A nanobody against a Brachyspira RNA 2',3'-cyclic phosphodiesterase

A histidine, three places along a helix from a tyrosine, marks this site on the RNA 2',3'-cyclic phosphodiesterase from Brachyspira. Nearby lie glutamates, lysines and a loop bearing valine and isoleucine. All structures and effects on binding described here are computed judgments of a modelled interface, not measurements.

The target sequence, which may be one domain of the enzyme: MRAFLALNIDENIKNKYHNLLLKKIDDNIAEVKFVNKNKMHITLVFFENINESDIEKIKSSLEKTSNVIKPFNILFEKLSYFTNKFNDINVLFVKANCKELDEYVKHLRDNINIKYDKKDFKSHLTLARVKKVHDNDKLKEIVNNISFEKSSFLANSITLYESDFVNYREIFTLTF

The starting nanobody: EVQLVESGGGLVQAGGSLRLSCVASGITLSNRIIAWYRQPPGNERDWVATILGGTAFDADSVKGRFTVSRDNAKNTLYLQMNSLEPEDTATYYCWDFRSDIWGQGTLVTVSS

The predicted pose of the binder on its target:
């Protein structure tokens, strides 16, 4: 099955950022699909294909580390974007920062012994995926000029989701 | 073979300071979860502090008093213990998450 580990986000944070870009991007600038509030999260690890034995390994690894870590203080710093190989904006997100989380994710990936997507971990809260960019410079200008209020929260839970590209199904949640 | 060897324990008066060392062989500390635990006499082992990369976590019972650090050149983990209290009396162990290997421990006795 296809699955991912997600750091769960407080409702207050979701409420704060969910609407940040709604109605700010005209269709003639870019065609975007916003993430539903109930699906907002920070992805830690993505697995293309795992089985039930892999799920037990993931769960055991998380449970073992949960006893020796504390909740992560996540700082949301700014609105930003990723680009594709053609330098077109393809993801709009809130940049998140927590050095402890970065180190934990690196450790988890190095020790889980399950095939995962090896893209560099960049802690972020996705707001929208860009389907097509018509004016990349205008889109950058909108992102850079939006009034952004920094916030933080104490993250204390991780969920493994099965993903079928449409829906997420919770497999397990660990609180720490 | 992974080995962890603690040292630096001893007798110290309350309010005093002590630095413990954990020397590792068979692993490189720089990219591993390594933790300090302690076992008070007649009690179970309690988590004290963890180092992970360049960051650290500590238990509330030692917050502000104990500092974990690492010297990568010596492959050594340190626990600096300040403002020691009699309740800190325990055998202190280091533990490697990945291998599930414990050191032999070093005894710390804090007298009032």

Numbering runs sequentially along each chain, with no antibody scheme. Every change is in the nanobody, and each mutant is made from and compared with the running best. At the start, the nanobody's CDR1 and CDR2 face the target helix carrying Glu100, Glu103, Tyr104 and His107. CDR2 and the framework cover the target's Val68–Lys70 loop, while CDR3 reaches its Lys64, Thr65 and Asn111.

What does Ile33→Phe do in CDR1?

Prediction: The change is expected to enhance affinity. Isoleucine rests only against the target's His107, whereas phenylalanine also reaches Thr65, Val68, Ile69 and Tyr104. The larger ring probably fills a mostly nonpolar space between helix and loop, outweighing the contact that the nanobody's Thr50 loses with Val68. Phe33 is carried forward.

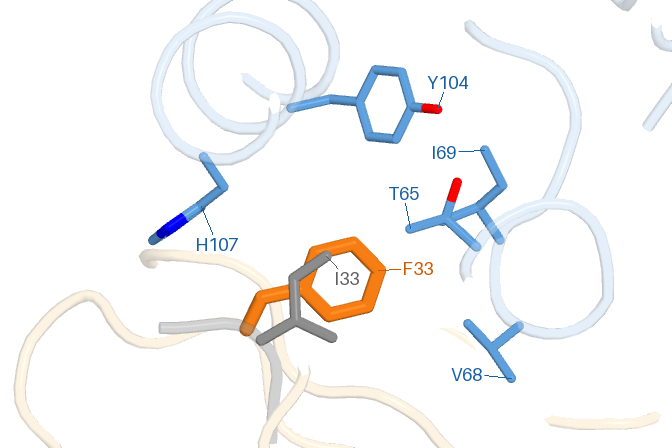
Ile33→Phe beside target Thr65, Val68, Ile69, Tyr104 and His107, with the old side chain gray, the new one orange and target residues blue. In every panel, a dashed line is a polar contact in that particular model; a bond that most other predictions lack is treated as absent in the text.

What follows from Asn31→Leu, also in CDR1?

Prediction: A large loss. Asn31 hydrogen-bonds through its backbone to the target's His107, and the mutant cannot be placed reliably on the target. Leucine has the same backbone groups, so the contact alone does not explain this. A small polar side chain may help shape the loop. Asn31 stays.

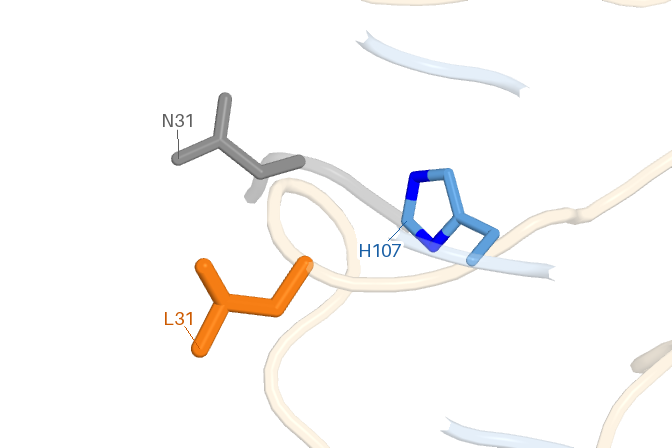
Asn31→Leu, overlaid on the earlier pose, near target His107.

How does Phe33→Trp/Leu52→Gly/Phe57→Ile, spanning CDR1 and CDR2, compare?

Prediction: It is expected to reduce affinity sharply, and no dependable bound structure emerges. In the running best, Leu52 lies against the target's Glu103, Tyr104 and His107, and Phe57 against its Ile69, Lys70 and Glu100. Glycine and isoleucine offer less surface, while tryptophan may crowd the space that Phe33 fills. The blame cannot be divided, and none is kept.

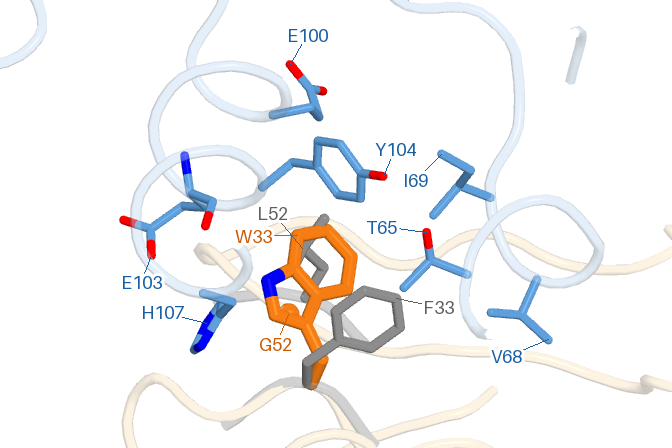
Phe33→Trp and Leu52→Gly, overlaid on the earlier pose, among target Val68, Glu103, Tyr104 and His107.

What about Thr55→Asn/Phe57→Tyr in CDR2?

Prediction: A large loss, with the binding geometry left uncertain. Thr55 sits against the target's Glu100, which Phe57 also touches. Asparagine gives up threonine's branched shape, and tyrosine adds a hydroxyl that may lack room or a partner. Either could be responsible, and both are dropped.

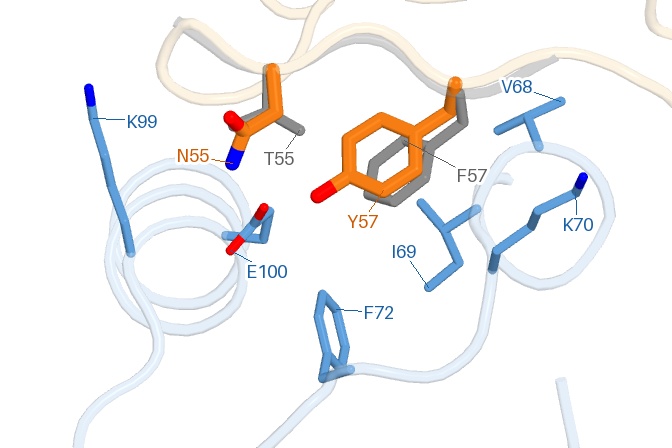
Thr55→Asn/Phe57→Tyr, overlaid on the earlier pose, near target Ile69, Lys70, Phe72 and Glu100.

What happens with Phe33→Arg in CDR1?

Prediction: Affinity is expected to fall steeply. The ring's contacts with the target's Val68, Ile69 and Tyr104 give way to no convincing arrangement. Burying a charge among these groups would cost it its water with little in return, a likely reason for the result. Phe33 remains.

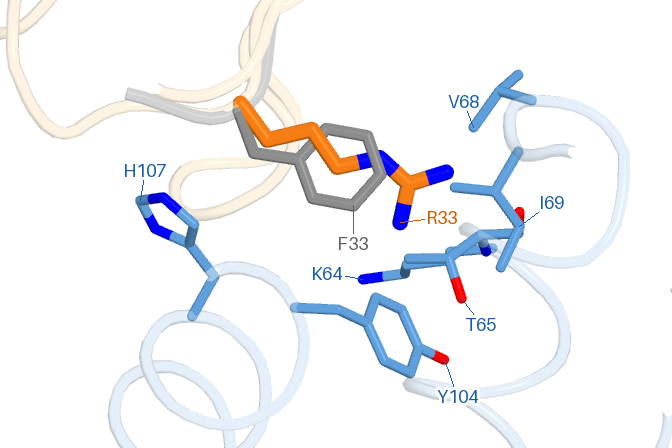
Phe33→Arg, overlaid on the earlier pose, among target Thr65, Val68, Ile69, Tyr104 and His107.

How does Asn31→Val/Phe97→Asn, in CDR1 and CDR3, fare?

Prediction: A large loss, without a trustworthy model of the complex. Phe97 spans the target's Lys64, Thr65, His107 and Asn111, an area asparagine could hardly cover. Valine, however, is nonpolar like the leucine already tried at 31, so the loss cannot be pinned on Phe97. Neither change is kept.

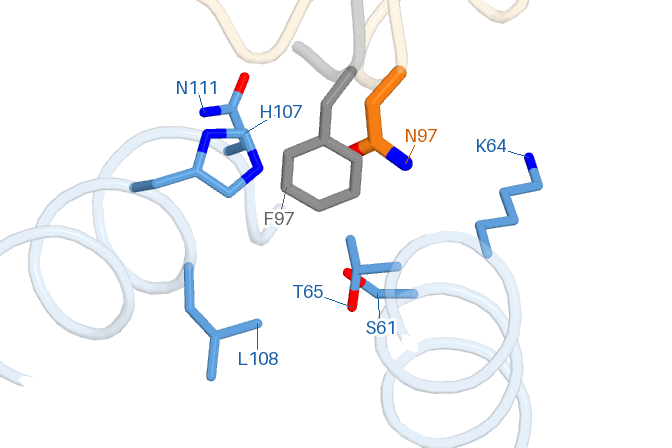
Phe97→Asn near target Lys64, Thr65, His107 and Asn111.

What is the effect of Phe57→Gly in CDR2?

Prediction: It is expected to reduce affinity greatly, and the nanobody finds no clear seat. Glycine removes the ring lying against the target's Ile69, Lys70 and Glu100 and also frees the backbone. Lost packing, added flexibility or both may be the cause. The running best is unchanged.

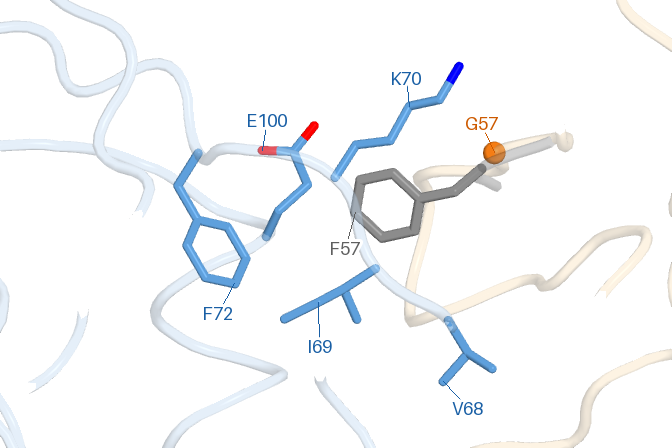
Phe57→Gly, overlaid on the earlier pose, near target Ile69, Lys70, Phe72 and Glu100.

What does Arg98→Ala do in CDR3?

Prediction: A gain. Arg98 makes a backbone hydrogen bond to the target's Asn111, which alanine only grazes. Elsewhere the nanobody's Ala35 meets Val68, and Phe33 leaves Ile69. These shifts give no clear explanation, though shedding a long, flexible cation near a lysine-rich site may help. Ala98 joins the running best.

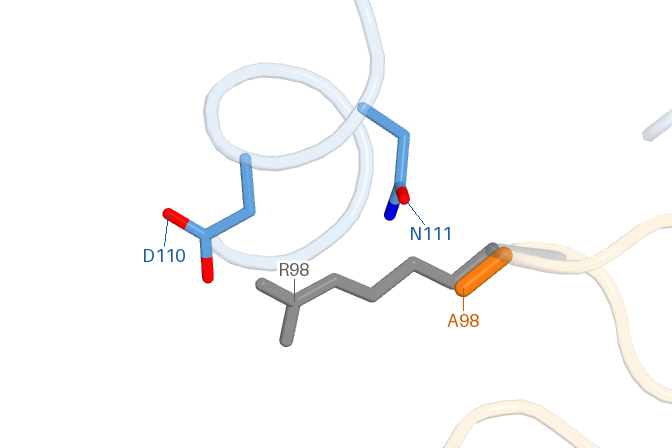
Arg98→Ala near target Asp110 and Asn111.

What comes of Gly54→Ser/Phe57→Pro in CDR2?

Prediction: The pair is expected to enhance affinity. Gly54 hardly reaches the target, but serine hydrogen-bonds to its Glu103 through both backbone and side chain, a natural match for a carboxylate. Proline keeps contact with the target's Lys70 while giving up Ile69, Phe72 and Glu100. The nanobody's backbone bond to His107 also moves from Asn31 to Leu52.

The new bonds may offset the lost packing, and proline may hold the backbone as glycine could not, but neither change is tested alone. Both go forward.

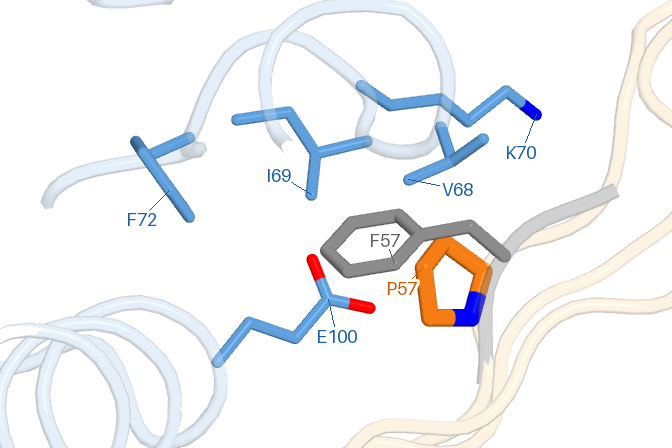
Phe57→Pro near target Ile69, Lys70, Phe72 and Glu100.

How does Phe33→Tyr/Thr55→Asn, in CDR1 and CDR2, compare?

Prediction: A large loss, with no reliable placement. Thr55 by now packs against the target's Lys99, Glu100 and Glu103 and hydrogen-bonds to Glu103. Asparagine may not reproduce that geometry, and tyrosine could bury an unpaired hydroxyl near the target's Val68 and Ile69. The effects cannot be separated, and both changes are discarded.

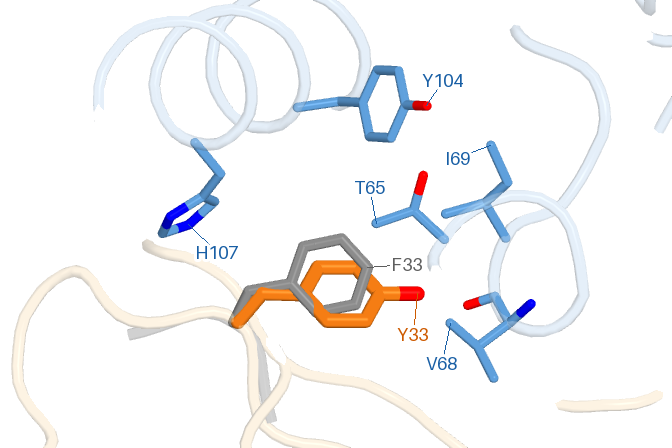
Phe33→Tyr, overlaid on the earlier pose, among target Thr65, Val68, Ile69, Tyr104 and His107.

What about Thr55→Gln/Pro57→Glu in CDR2?

Prediction: Affinity is expected to drop sharply, and the complex is poorly defined. Glutamine may be too long to replace threonine's close bonds to the target's Glu103. Glutamate at 57 might pair with the target's Lys70, which proline touches, but would also lie near its Glu100, risking repulsion. Neither is adopted.

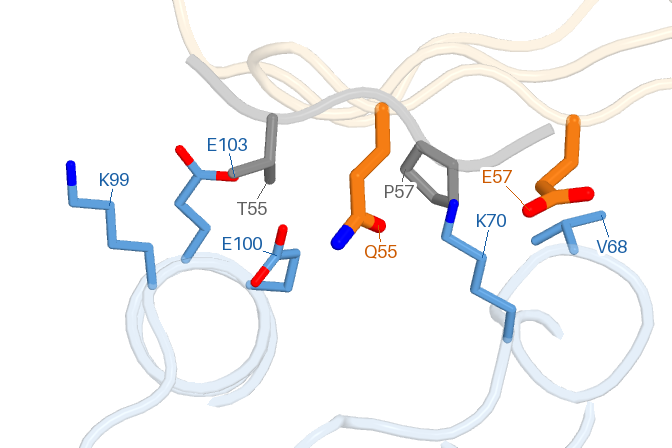
Thr55→Gln/Pro57→Glu near target Lys70, Lys99, Glu100 and Glu103.

What follows from Asn31→Asp/Gly53→Ser, in CDR1 and CDR2?

Prediction: A gain. Both old residues only brush the target. Asp31 restores the backbone bond to its His107, while Ser53 packs against Glu103, bonds to it through the backbone and offers its hydroxyl to His107. This polar network plausibly outweighs the nanobody's lost contacts of Phe33 with Ile69 and Phe97 with Ser61. The changes share the credit and are both kept.

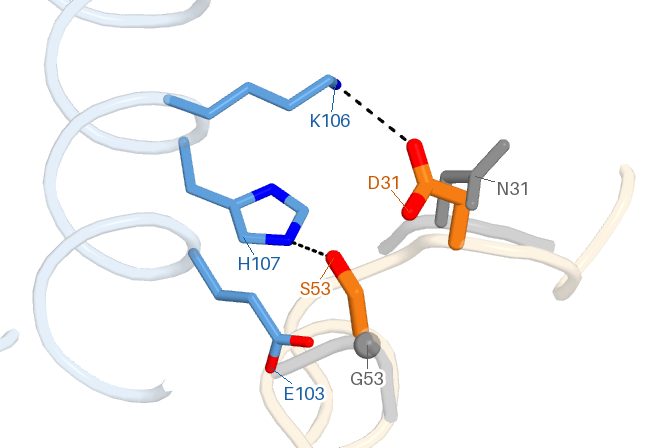
Asn31→Asp/Gly53→Ser near target Glu103, Lys106 and His107.

What does Ile34→Met/Pro57→Phe/Asp58→Tyr do across CDR1 and CDR2?

Prediction: It is expected to enhance affinity. The restored Phe57 extends proline's contacts with the target's Lys70 and Glu100 to Ile69 and Phe72. Tyr58 scarcely touches Lys70, giving up aspartate's salt bridge and backbone bond, and neither residue at 34 has a lasting target contact. Elsewhere the nanobody's Leu52 regains Tyr104 but loses its bond to His107, and Phe97 engages Lys64. Broader packing may explain the gain, although no change is isolated. All three are retained.

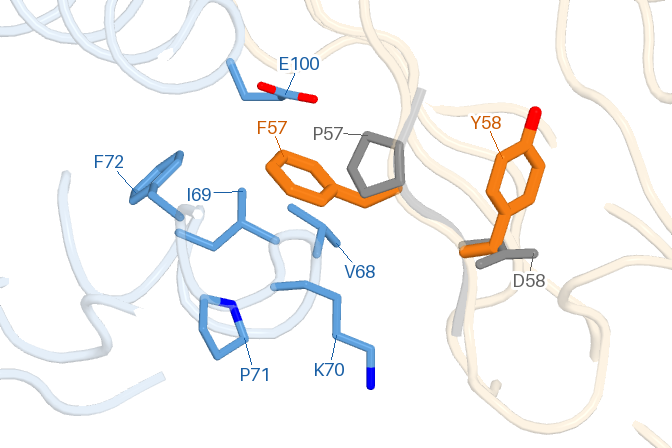
Pro57→Phe/Asp58→Tyr near target Ile69, Lys70, Phe72 and Glu100.

How does Ser53→Phe/Asp100→Ser, in CDR2 and CDR3, fare?

Prediction: A loss. Phe53 keeps the packing and backbone bond with the target's Glu103 but has no hydroxyl for His107, and the nanobody's Asp31 loses its bond to that histidine too. Ser100 largely withdraws from the target's Lys64, removing a complementary charge. Either site could account for the decline, so Ser53 and Asp100 stay.

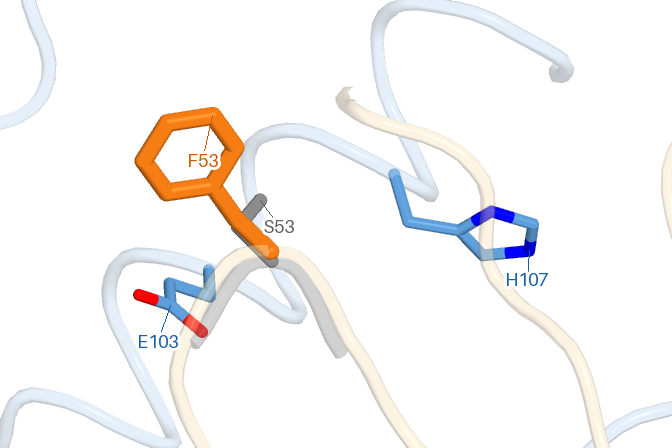
Ser53→Phe near target Glu103 and His107.

What happens with Leu52→Phe/Thr55→Val in CDR2?

Prediction: The pair is expected to reduce affinity greatly. Phe52 trades contact with the target's Glu100 for His107. Valine resembles threonine in shape and still touches Glu100 and Glu103, but loses Lys99 and the hydrogen bonds to Glu103. The nanobody's Ser54 also lets go of Glu103, while Ser53 switches from a backbone to a side-chain bond. The missing hydroxyl, the bulkier ring or both probably unsettle the network. Neither change is kept.

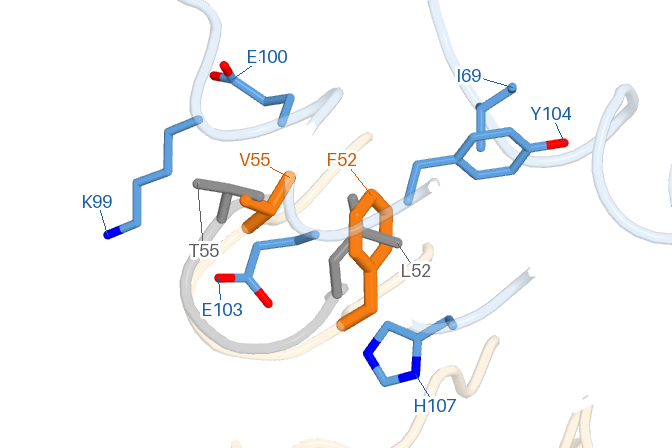
Leu52→Phe/Thr55→Val near target Lys99, Glu100, Glu103, Tyr104 and His107.

What is the effect of Phe33→Ser/Ser54→Asn/Thr55→Asp, in CDR1 and CDR2?

Prediction: A large loss, with no credible bound arrangement. Serine is too small to span the target's Thr65, Val68, Tyr104 and His107 as Phe33 does. Asn54 and Asp55 replace hydroxyls that bond to its Glu103, and aspartate brings a like charge. Any of these could contribute, and all are set aside.

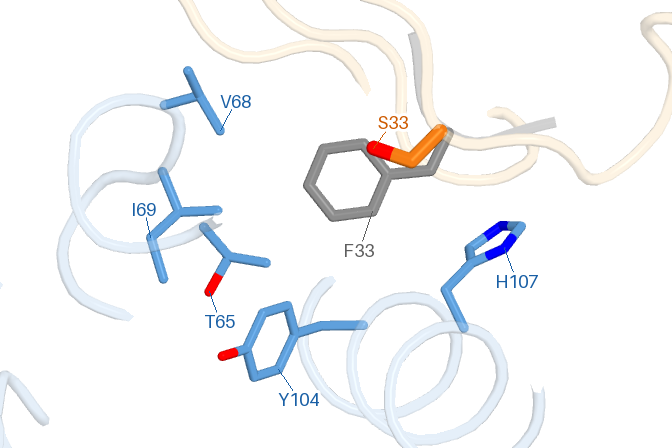
Phe33→Ser, overlaid on the earlier pose, among target Thr65, Val68, Ile69, Tyr104 and His107.

The best design overall is the Ile34→Met/Pro57→Phe/Asp58→Tyr mutant. It differs from the start by Asn31→Asp/Ile33→Phe/Ile34→Met/Gly53→Ser/Gly54→Ser/Asp58→Tyr/Arg98→Ala, a large predicted gain with a confidently modelled interface.

Its sequence: EVQLVESGGGLVQAGGSLRLSCVASGITLSDRFMAWYRQPPGNERDWVATILSSTAFYADSVKGRFTVSRDNAKNTLYLQMNSLEPEDTATYYCWDFASDIWGQGTLVTVSS

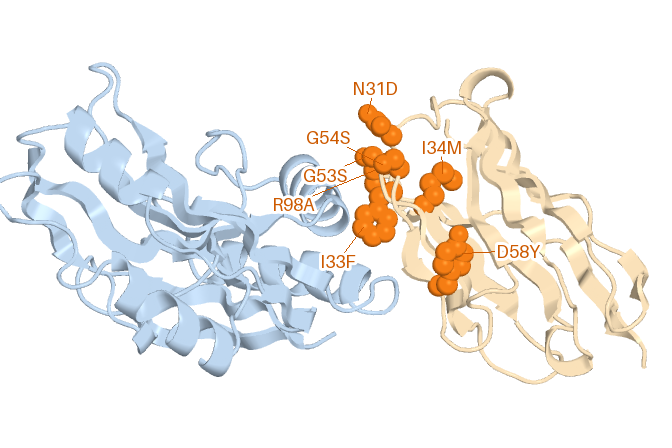
The whole final complex, with the target pale blue, the nanobody pale orange and side chains that differ from the start as orange spheres.

For this target, the predictions favor nonpolar packing next to a compact hydrogen-bond network. On the nanobody, they favor phenylalanine at 33, between the target's Val68 and His107, and at 57, against its Ile69, Lys70 and Phe72, although proline at 57 is tolerated alongside Ser54. Small hydroxyl residues, Ser53, Ser54 and Thr55, suit the target's Glu103 and the neighboring Lys99 and His107, with Leu52 packed beside them. Position 31 does best with aspartate or asparagine, and 98 with alanine over arginine. The nanobody's Tyr37, Trp47 and Thr50 hold the target's Val68, Asp60 pairs with Lys70, and Trp95, Phe97 and Asp100 gather around Lys64, though none of these is tested alone.

The clearest things to avoid are arginine at 33, leucine at 31 and glycine at 57. Replacing Thr55, or putting tryptophan, tyrosine or serine at 33, always accompanies a large predicted loss, but that evidence comes only from combined changes.